# Fitting a nanobody to a Chloroflexota CoA-binding domain

This site on a CoA-binding domain-containing protein from Chloroflexota posed a problem of mixed chemistry. Aspartates, arginines and lysines lay among tyrosines and aliphatic side chains, so a binder had to cover nonpolar surface while leaving nearby charges with a partner or access to water. Every structure and binding effect described here was predicted by computation, and none was measured.

Target sequence: MNPDQNYSIIIDKIFGSTNAIAIVGLSDDPTRPSYRIGSYLIDNGYKVIPVNPKINFVLGQKSYPDLLKIPDQIDMVNIFRRSELVKPIVEEAIKIGVKSIWMQDGIEDSNAAKIATEAGIMVIMDDCIYRQHKLKSVKPN

Starting nanobody: QLQLVESGGGLVQAGGSMRLSCAASRNIKHLESGWHRQAPGKQRELVAKIVGRLTIYADSVKGRFTISRDNTKNTVYLQMNSLKVEDTAVYYCAAEDSLEGEEYWGQGTQVTVSS

Structure prediction before any mutation:
């Protein structure tokens, strides 16, 4: 199986195990990618939980200051923070027992990704959940 | 705000090979990018595209064509092997920002496969 088929299978597994998505860095500015992607995921049936200490409410959802404060079980952490800020987010994601971590376009930390994969978490770096979701045309389980 | 310039088309014998290049005026790593073609009297059709790290091919070209991207040169390539007369078409480079709904197209390059 070639590398592209392995990557596609990983994405299928991620979407197949995802209902609740915490979006770290979700902006309340409607022109920002994090807002628009959050809105898209809600429209496609995902439970979206904003994580942004500067915001109390966005997209009809309560925002939390960090992952540890979320009372709900989270399947995926989607990250819209600069690469140098990723590691502490990954450590929190491991603590709360997520199934996957998705770092958006331009966001990557190979060391943090290794820590997550060693903890059994599926990791995507430097890719867009919107582009991949459109390609797969799937709904949450 | 994005310019795409194709090169490498021309005349080739059936069974031959040809490589198309598409030079982009800026980095296109995070765009969906690839190749479409339009044969005379037919609708434009997808040939191959890159979506993130995935490559997608039309069934008619699988195993014969290979798409690749060199992000350091902002260039997308289409290697076409085992060419058939039915591959004759104008080939267009395209890039898309799906989130923003923006599409960018090159001018097209003619590929003619003769028997």

Numbering runs sequentially along each chain, without an antibody scheme. Initially, the nanobody's CDR1 loop met target D105, D126 and R131. CDR2 reached target D4, Y7 and S8 as well as R131, Q132 and L135, while CDR3 lay against target P33, R36, I37 and Y130. Each mutant was made from and compared with the reference, the best design up to that point.

## 1. S98I

S98I in CDR3 left computed binding about the same, and the starting design remained the reference. Isoleucine kept serine's backbone hydrogen bond and contact with target Y130 and also reached R131 and K134, while binder L99 gained packing against target R36. The contacts did not explain why this wider coverage brought no benefit.

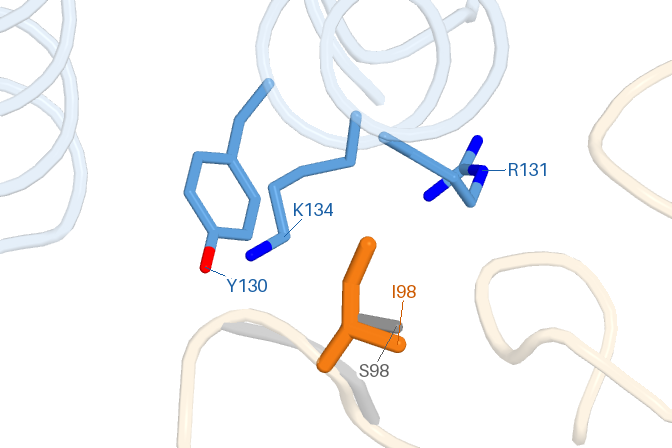
S98I, with the old side chain in gray, the new one in orange, and target Y130, R131 and K134 in blue. The close-ups each come from a single predicted structure, whose polar contacts are dashed; the text goes by what most predictions agree on, which may be fewer bonds.

## 2. H30L

Computed binding went down sharply with H30L in CDR1. The histidine had rested against target D105 and D126, hydrogen bonding to D126 and, through the backbone, to R131. The mutant could not be placed reliably on the target. Leucine's side chain forms no hydrogen bonds and probably suited the two carboxylates poorly.

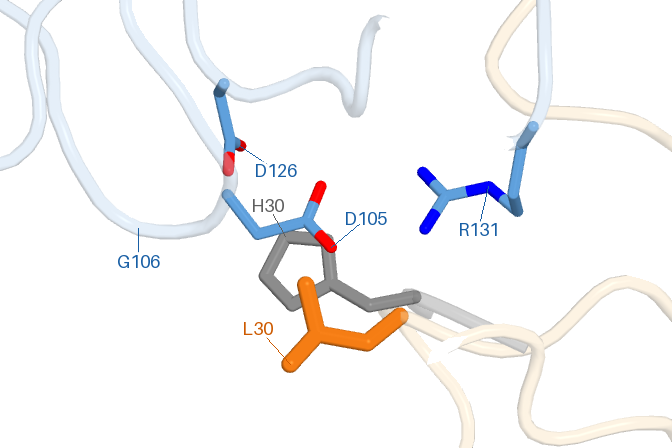
H30L laid onto the earlier design's pose, with target D105, G106, D126 and R131.

## 3. H30A

H30A was also predicted to diminish binding greatly, and it gave no dependable complex. Alanine is unlikely to crowd its neighbors, so the result pointed to the loss of the histidine ring and its bond to target D126.

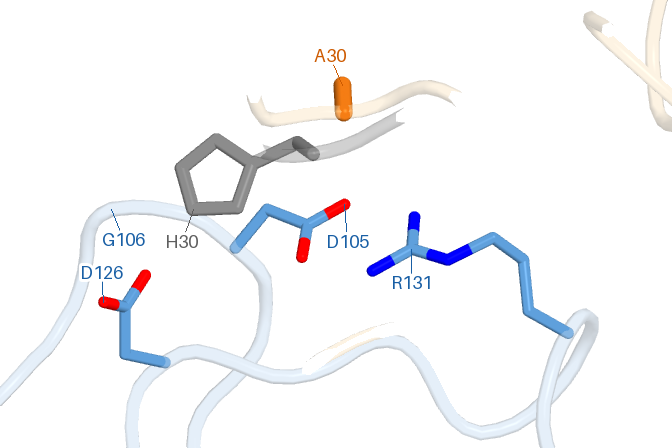
H30A beside target D105, G106, D126 and R131.

## 4. E32R

With E32R in CDR1, computed binding fell steeply. Glutamate had lain against target R131, whereas the mutant's binding arrangement was uncertain. A longer, positive side chain beside that arginine could have caused repulsion, crowding or both.

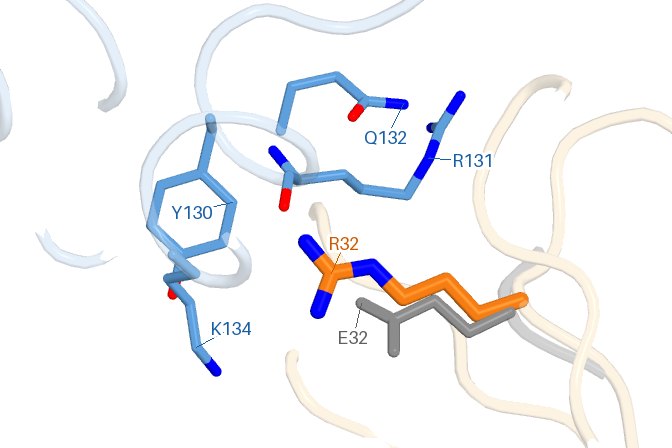
E32R superimposed on the earlier design's pose, with target Y130, R131, Q132 and K134.

## 5. T55Y

T55Y in CDR2 made little difference to predicted binding and was not kept. Threonine's hydrogen bond to target D4 gave way to a glancing contact between tyrosine and target N2, suggesting that the bond had contributed little.

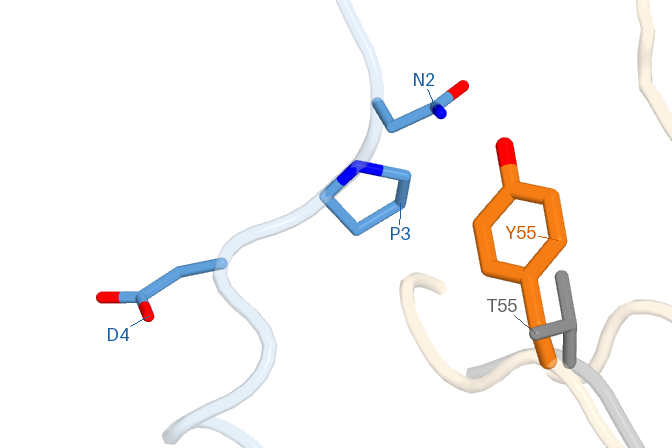
T55Y near target N2, P3 and D4.

## 6. E32P

The mutation E32P sent computed binding far down. Where glutamate had leaned on target R131, no trustworthy contacts could be assigned to proline. Its ring restricts the backbone and removes an amide hydrogen, so it may have distorted CDR1 besides giving up that contact.

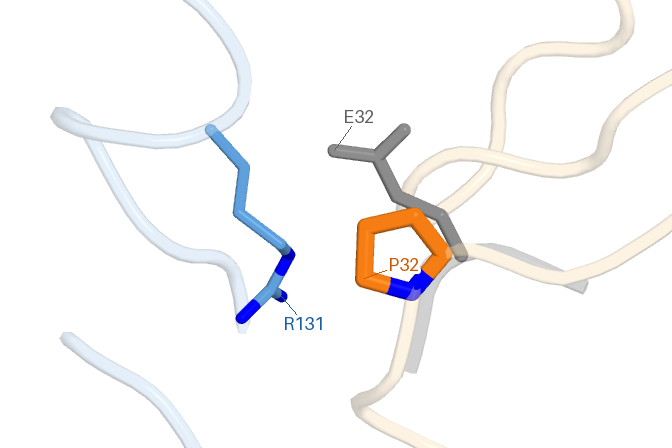
E32P with target R131.

## 7. L99I

L99I in CDR3 was predicted to diminish binding severely. Leucine had nestled among target P33, I37 and Y130, with a backbone hydrogen bond to R36, but the mutant found no convincing placement. Isoleucine is similarly hydrophobic but branches closer to the backbone, which suggested that this patch was sensitive to shape.

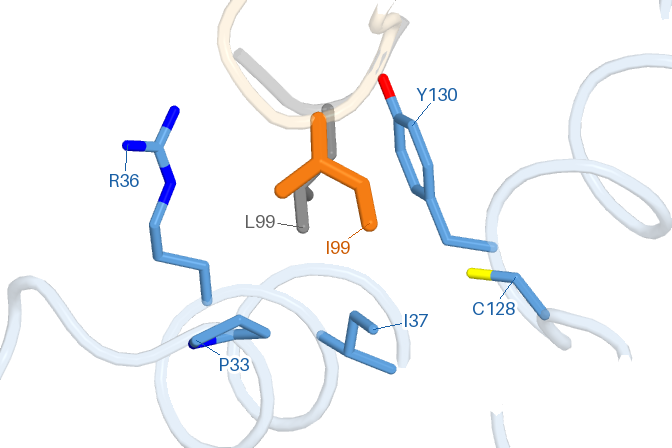
L99I among target P33, R36, I37, C128 and Y130.

## 8. G52N

Computed binding held roughly steady with G52N in CDR2, so the reference was still the starting design. Glycine had only grazed target D127, R131 and Q132. Asparagine lay against D127 and hydrogen bonded to it and to the backbone of target D126.

Losses elsewhere may have offset these gains. Binder V51 lost its backbone hydrogen bond to target Q132, binder T55 its bond to target D4, and binder S98 its packing against target Y130.

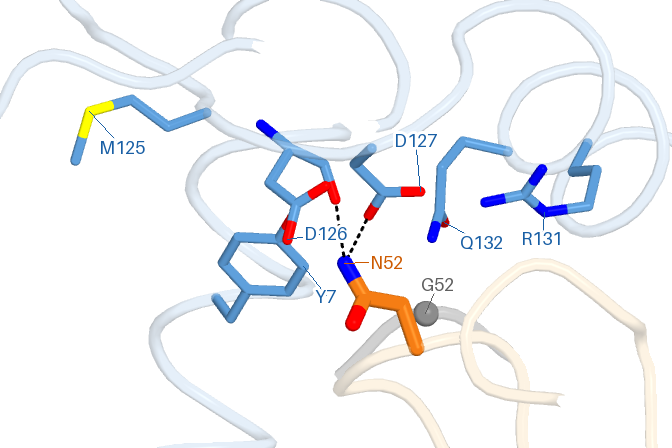
G52N with target Y7, M125, D126, D127, R131 and Q132.

## 9. V51F

V51F in CDR2 lowered computed binding by a wide margin. Valine had fitted against target R131 and L135, with a backbone hydrogen bond to Q132. The mutant's position on the target was unresolved, plausibly because a phenyl ring needed more room than this spot offered.

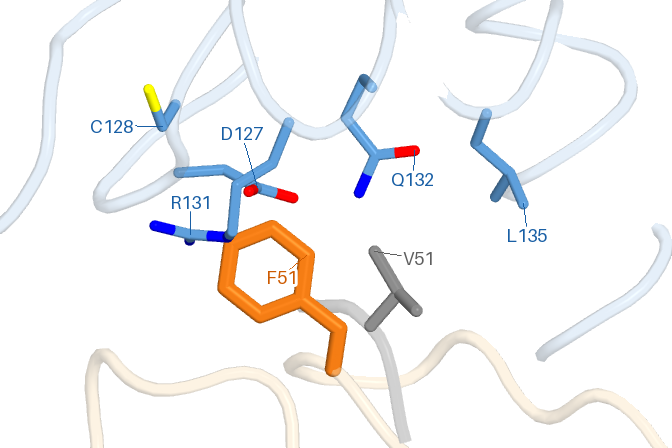
V51F laid onto the earlier design's pose, with target D127, C128, R131, Q132 and L135.

## 10. G52S

G52S was predicted to boost binding, and this mutant became the reference. In place of glycine's faint contacts, serine formed hydrogen bonds with target D127, R131 and Q132. Binder V51, T55 and S98 lost the same interactions as with asparagine. Since both replacements bonded to D127, that bond alone did not explain the gain. The compact hydroxyl, able to donate and accept hydrogen bonds, may have fitted this polar cluster better than the larger amide.

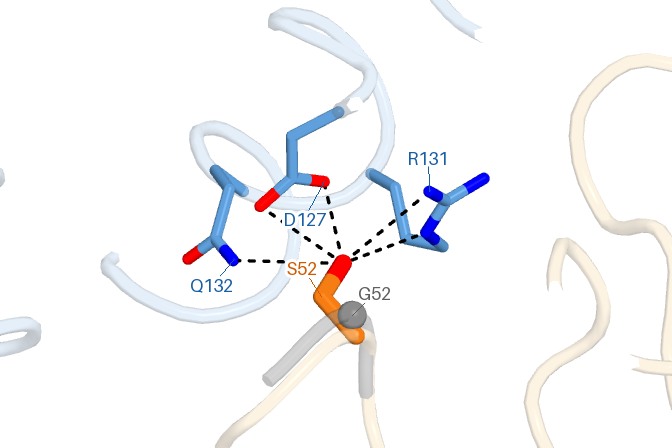
G52S beside target D127, R131 and Q132.

## 11. E32Q

E32Q had no clear effect on computed binding and was not carried forward. Glutamine lay against target R131 as glutamate had, while binder S98 shifted its packing from target K134 to Y130. Taken with the arginine and proline mutants, this suggested that position 32 suited a side chain of glutamate's shape but did not need its charge.

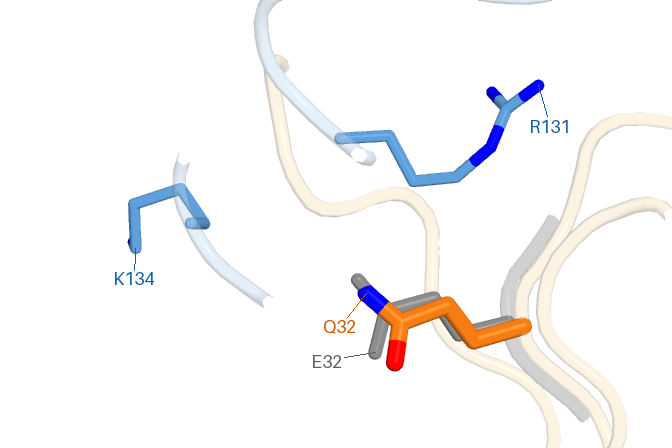
E32Q near target R131 and K134.

## 12. S98V

Computed binding went up with S98V, which joined G52S in the reference. In the preceding design, serine had touched and hydrogen bonded to target K134. Valine gave up that bond but lay against target Y130, R131 and K134, while binder S52 lost its bonds to target R131 and Q132.

Nonpolar contact with the tyrosine ring and the hydrocarbon stems of the basic residues probably outweighed these losses. Isoleucine had reached the same three residues without benefit, but before G52S was present, so either size or background could have made the difference.

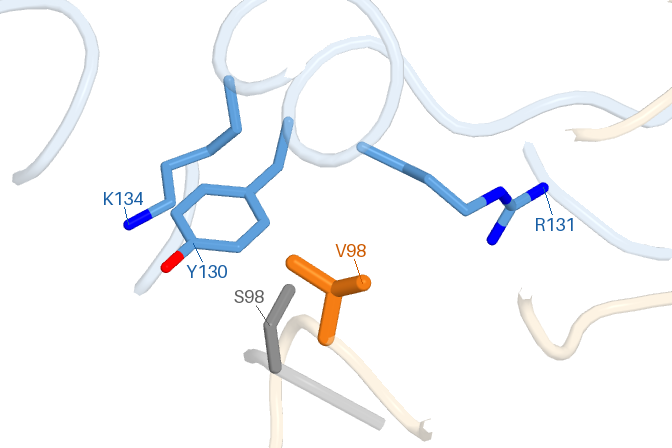
S98V with target Y130, R131 and K134.

## 13. H30G

H30G brought a large drop in computed binding. It removed the ring that had contacted target D105 and D126, and no reliable complex emerged. Glycine may also have loosened the loop, but the simplest reading of all three replacements at position 30 was that histidine's shape and hydrogen bonding mattered.

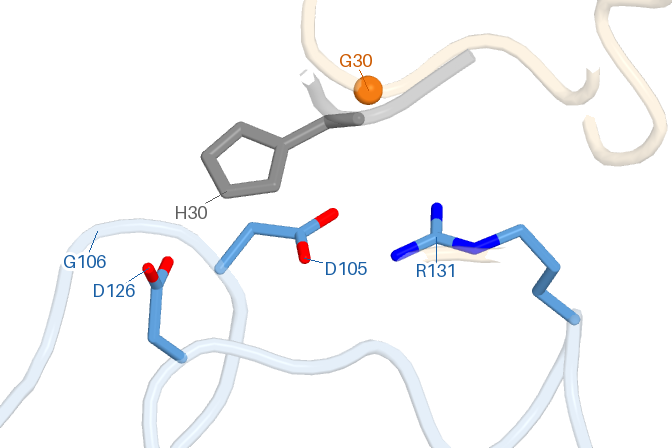
H30G beside target D105, G106, D126 and R131.

## 14. V98Y

V98Y was predicted to diminish binding strongly. Tyrosine retained valine's contact with target Y130 but lost those with R131 and K134, and a restored hydrogen bond from binder S52 to target R131 did not compensate. The aromatic side chain was probably too large to sit where valine had.

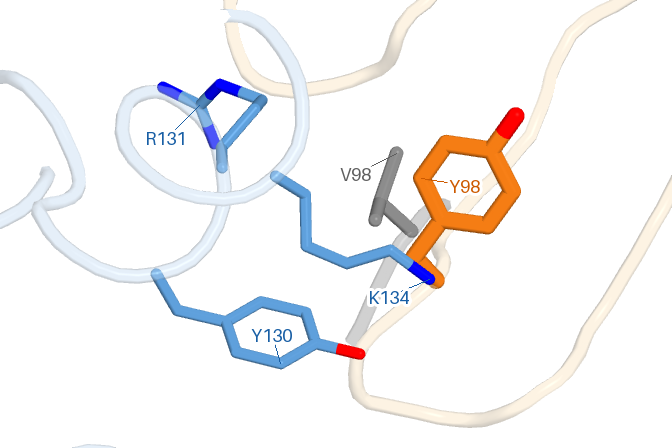
V98Y near target Y130, R131 and K134.

## 15. L99I

When L99I was made in the reference carrying G52S and S98V, computed binding again went far down. This time contacts could be assigned: isoleucine touched target C128 and Y130, but lost leucine's packing against P33, R36 and I37 and the backbone bond to R36. Binder V98 also parted from target K134. These changes supported the inference that leucine's more distant branch was needed to fill the patch.

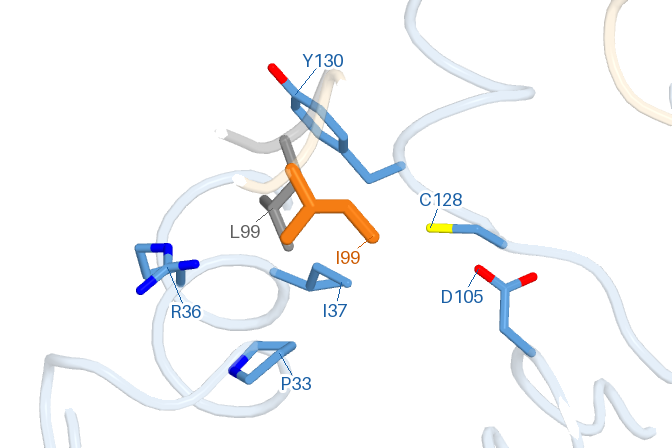
L99I with target P33, R36, I37, D105, C128 and Y130.

## 16. E102L

Predicted binding was essentially unchanged by E102L in CDR3, and the reference kept glutamate. Neither residue made a persistent contact with the target, which probably explained the tolerance for so different a side chain.

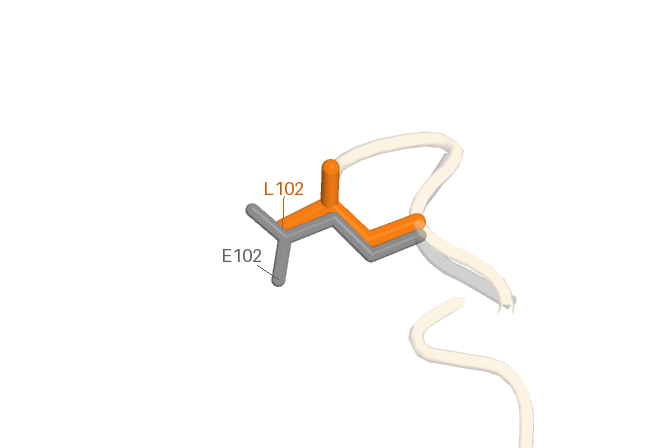
E102L, with no target residue close enough to be drawn.

## 17. L54I

L54I in CDR2 raised computed binding and was taken into the reference. Isoleucine preserved leucine's contacts with target Y7 and S8 and added target L135. Branching nearer the backbone apparently let it bridge two helical parts of the site, although the same exchange had been costly at position 99.

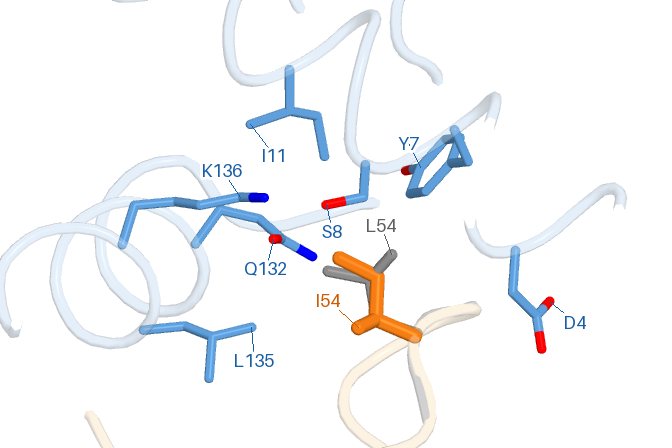
L54I among target D4, Y7, S8, I11, Q132, L135 and K136.

## The final design

The best design overall combined G52S, L54I and S98V. Its computed binding was far above that of the starting nanobody, and its interface was predicted with confidence.

Final sequence: QLQLVESGGGLVQAGGSMRLSCAASRNIKHLESGWHRQAPGKQRELVAKIVSRITIYADSVKGRFTISRDNTKNTVYLQMNSLKVEDTAVYYCAAEDVLEGEEYWGQGTQVTVSS

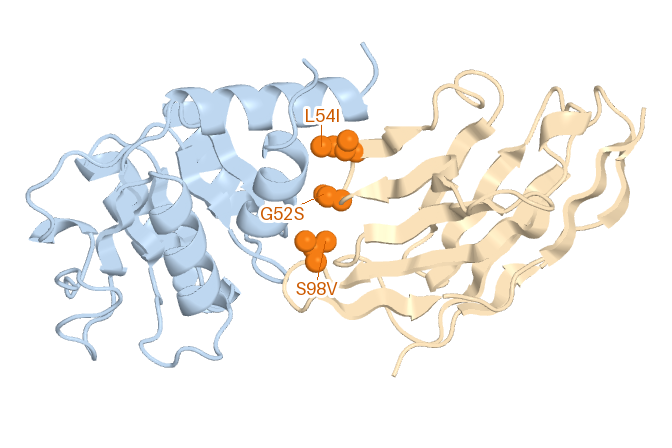
The whole final complex, with the target in pale blue, the binder in pale orange and the side chains that differ from the start as orange spheres.

## What this target wants from a binder

At the polar part of the site, the predictions favored histidine at binder position 30, against target D105 and D126, and a small serine at 52, bonded to target D127. Position 32 accepted glutamate or glutamine beside target R131. Salt bridges from binder K29 to target D126 and from binder E100 to target R36 persisted, though neither was tested by mutation.

Elsewhere they favored aliphatic side chains of particular shapes: valine at 51 against target R131 and L135, isoleucine at 54 across Y7, S8 and L135, valine at 98 against Y130, R131 and K134, and leucine at 99 among P33, R36, I37 and Y130. Binder positions 55 and 102 each tolerated the one change tried.

The predictions argued against aromatic bulk at 51 or 98, isoleucine at 99, arginine or proline at 32, and trading histidine 30 for a nonpolar residue or glycine. Overall, they favored small adjustments of fit that preserved the contacts of binder H30 and L99.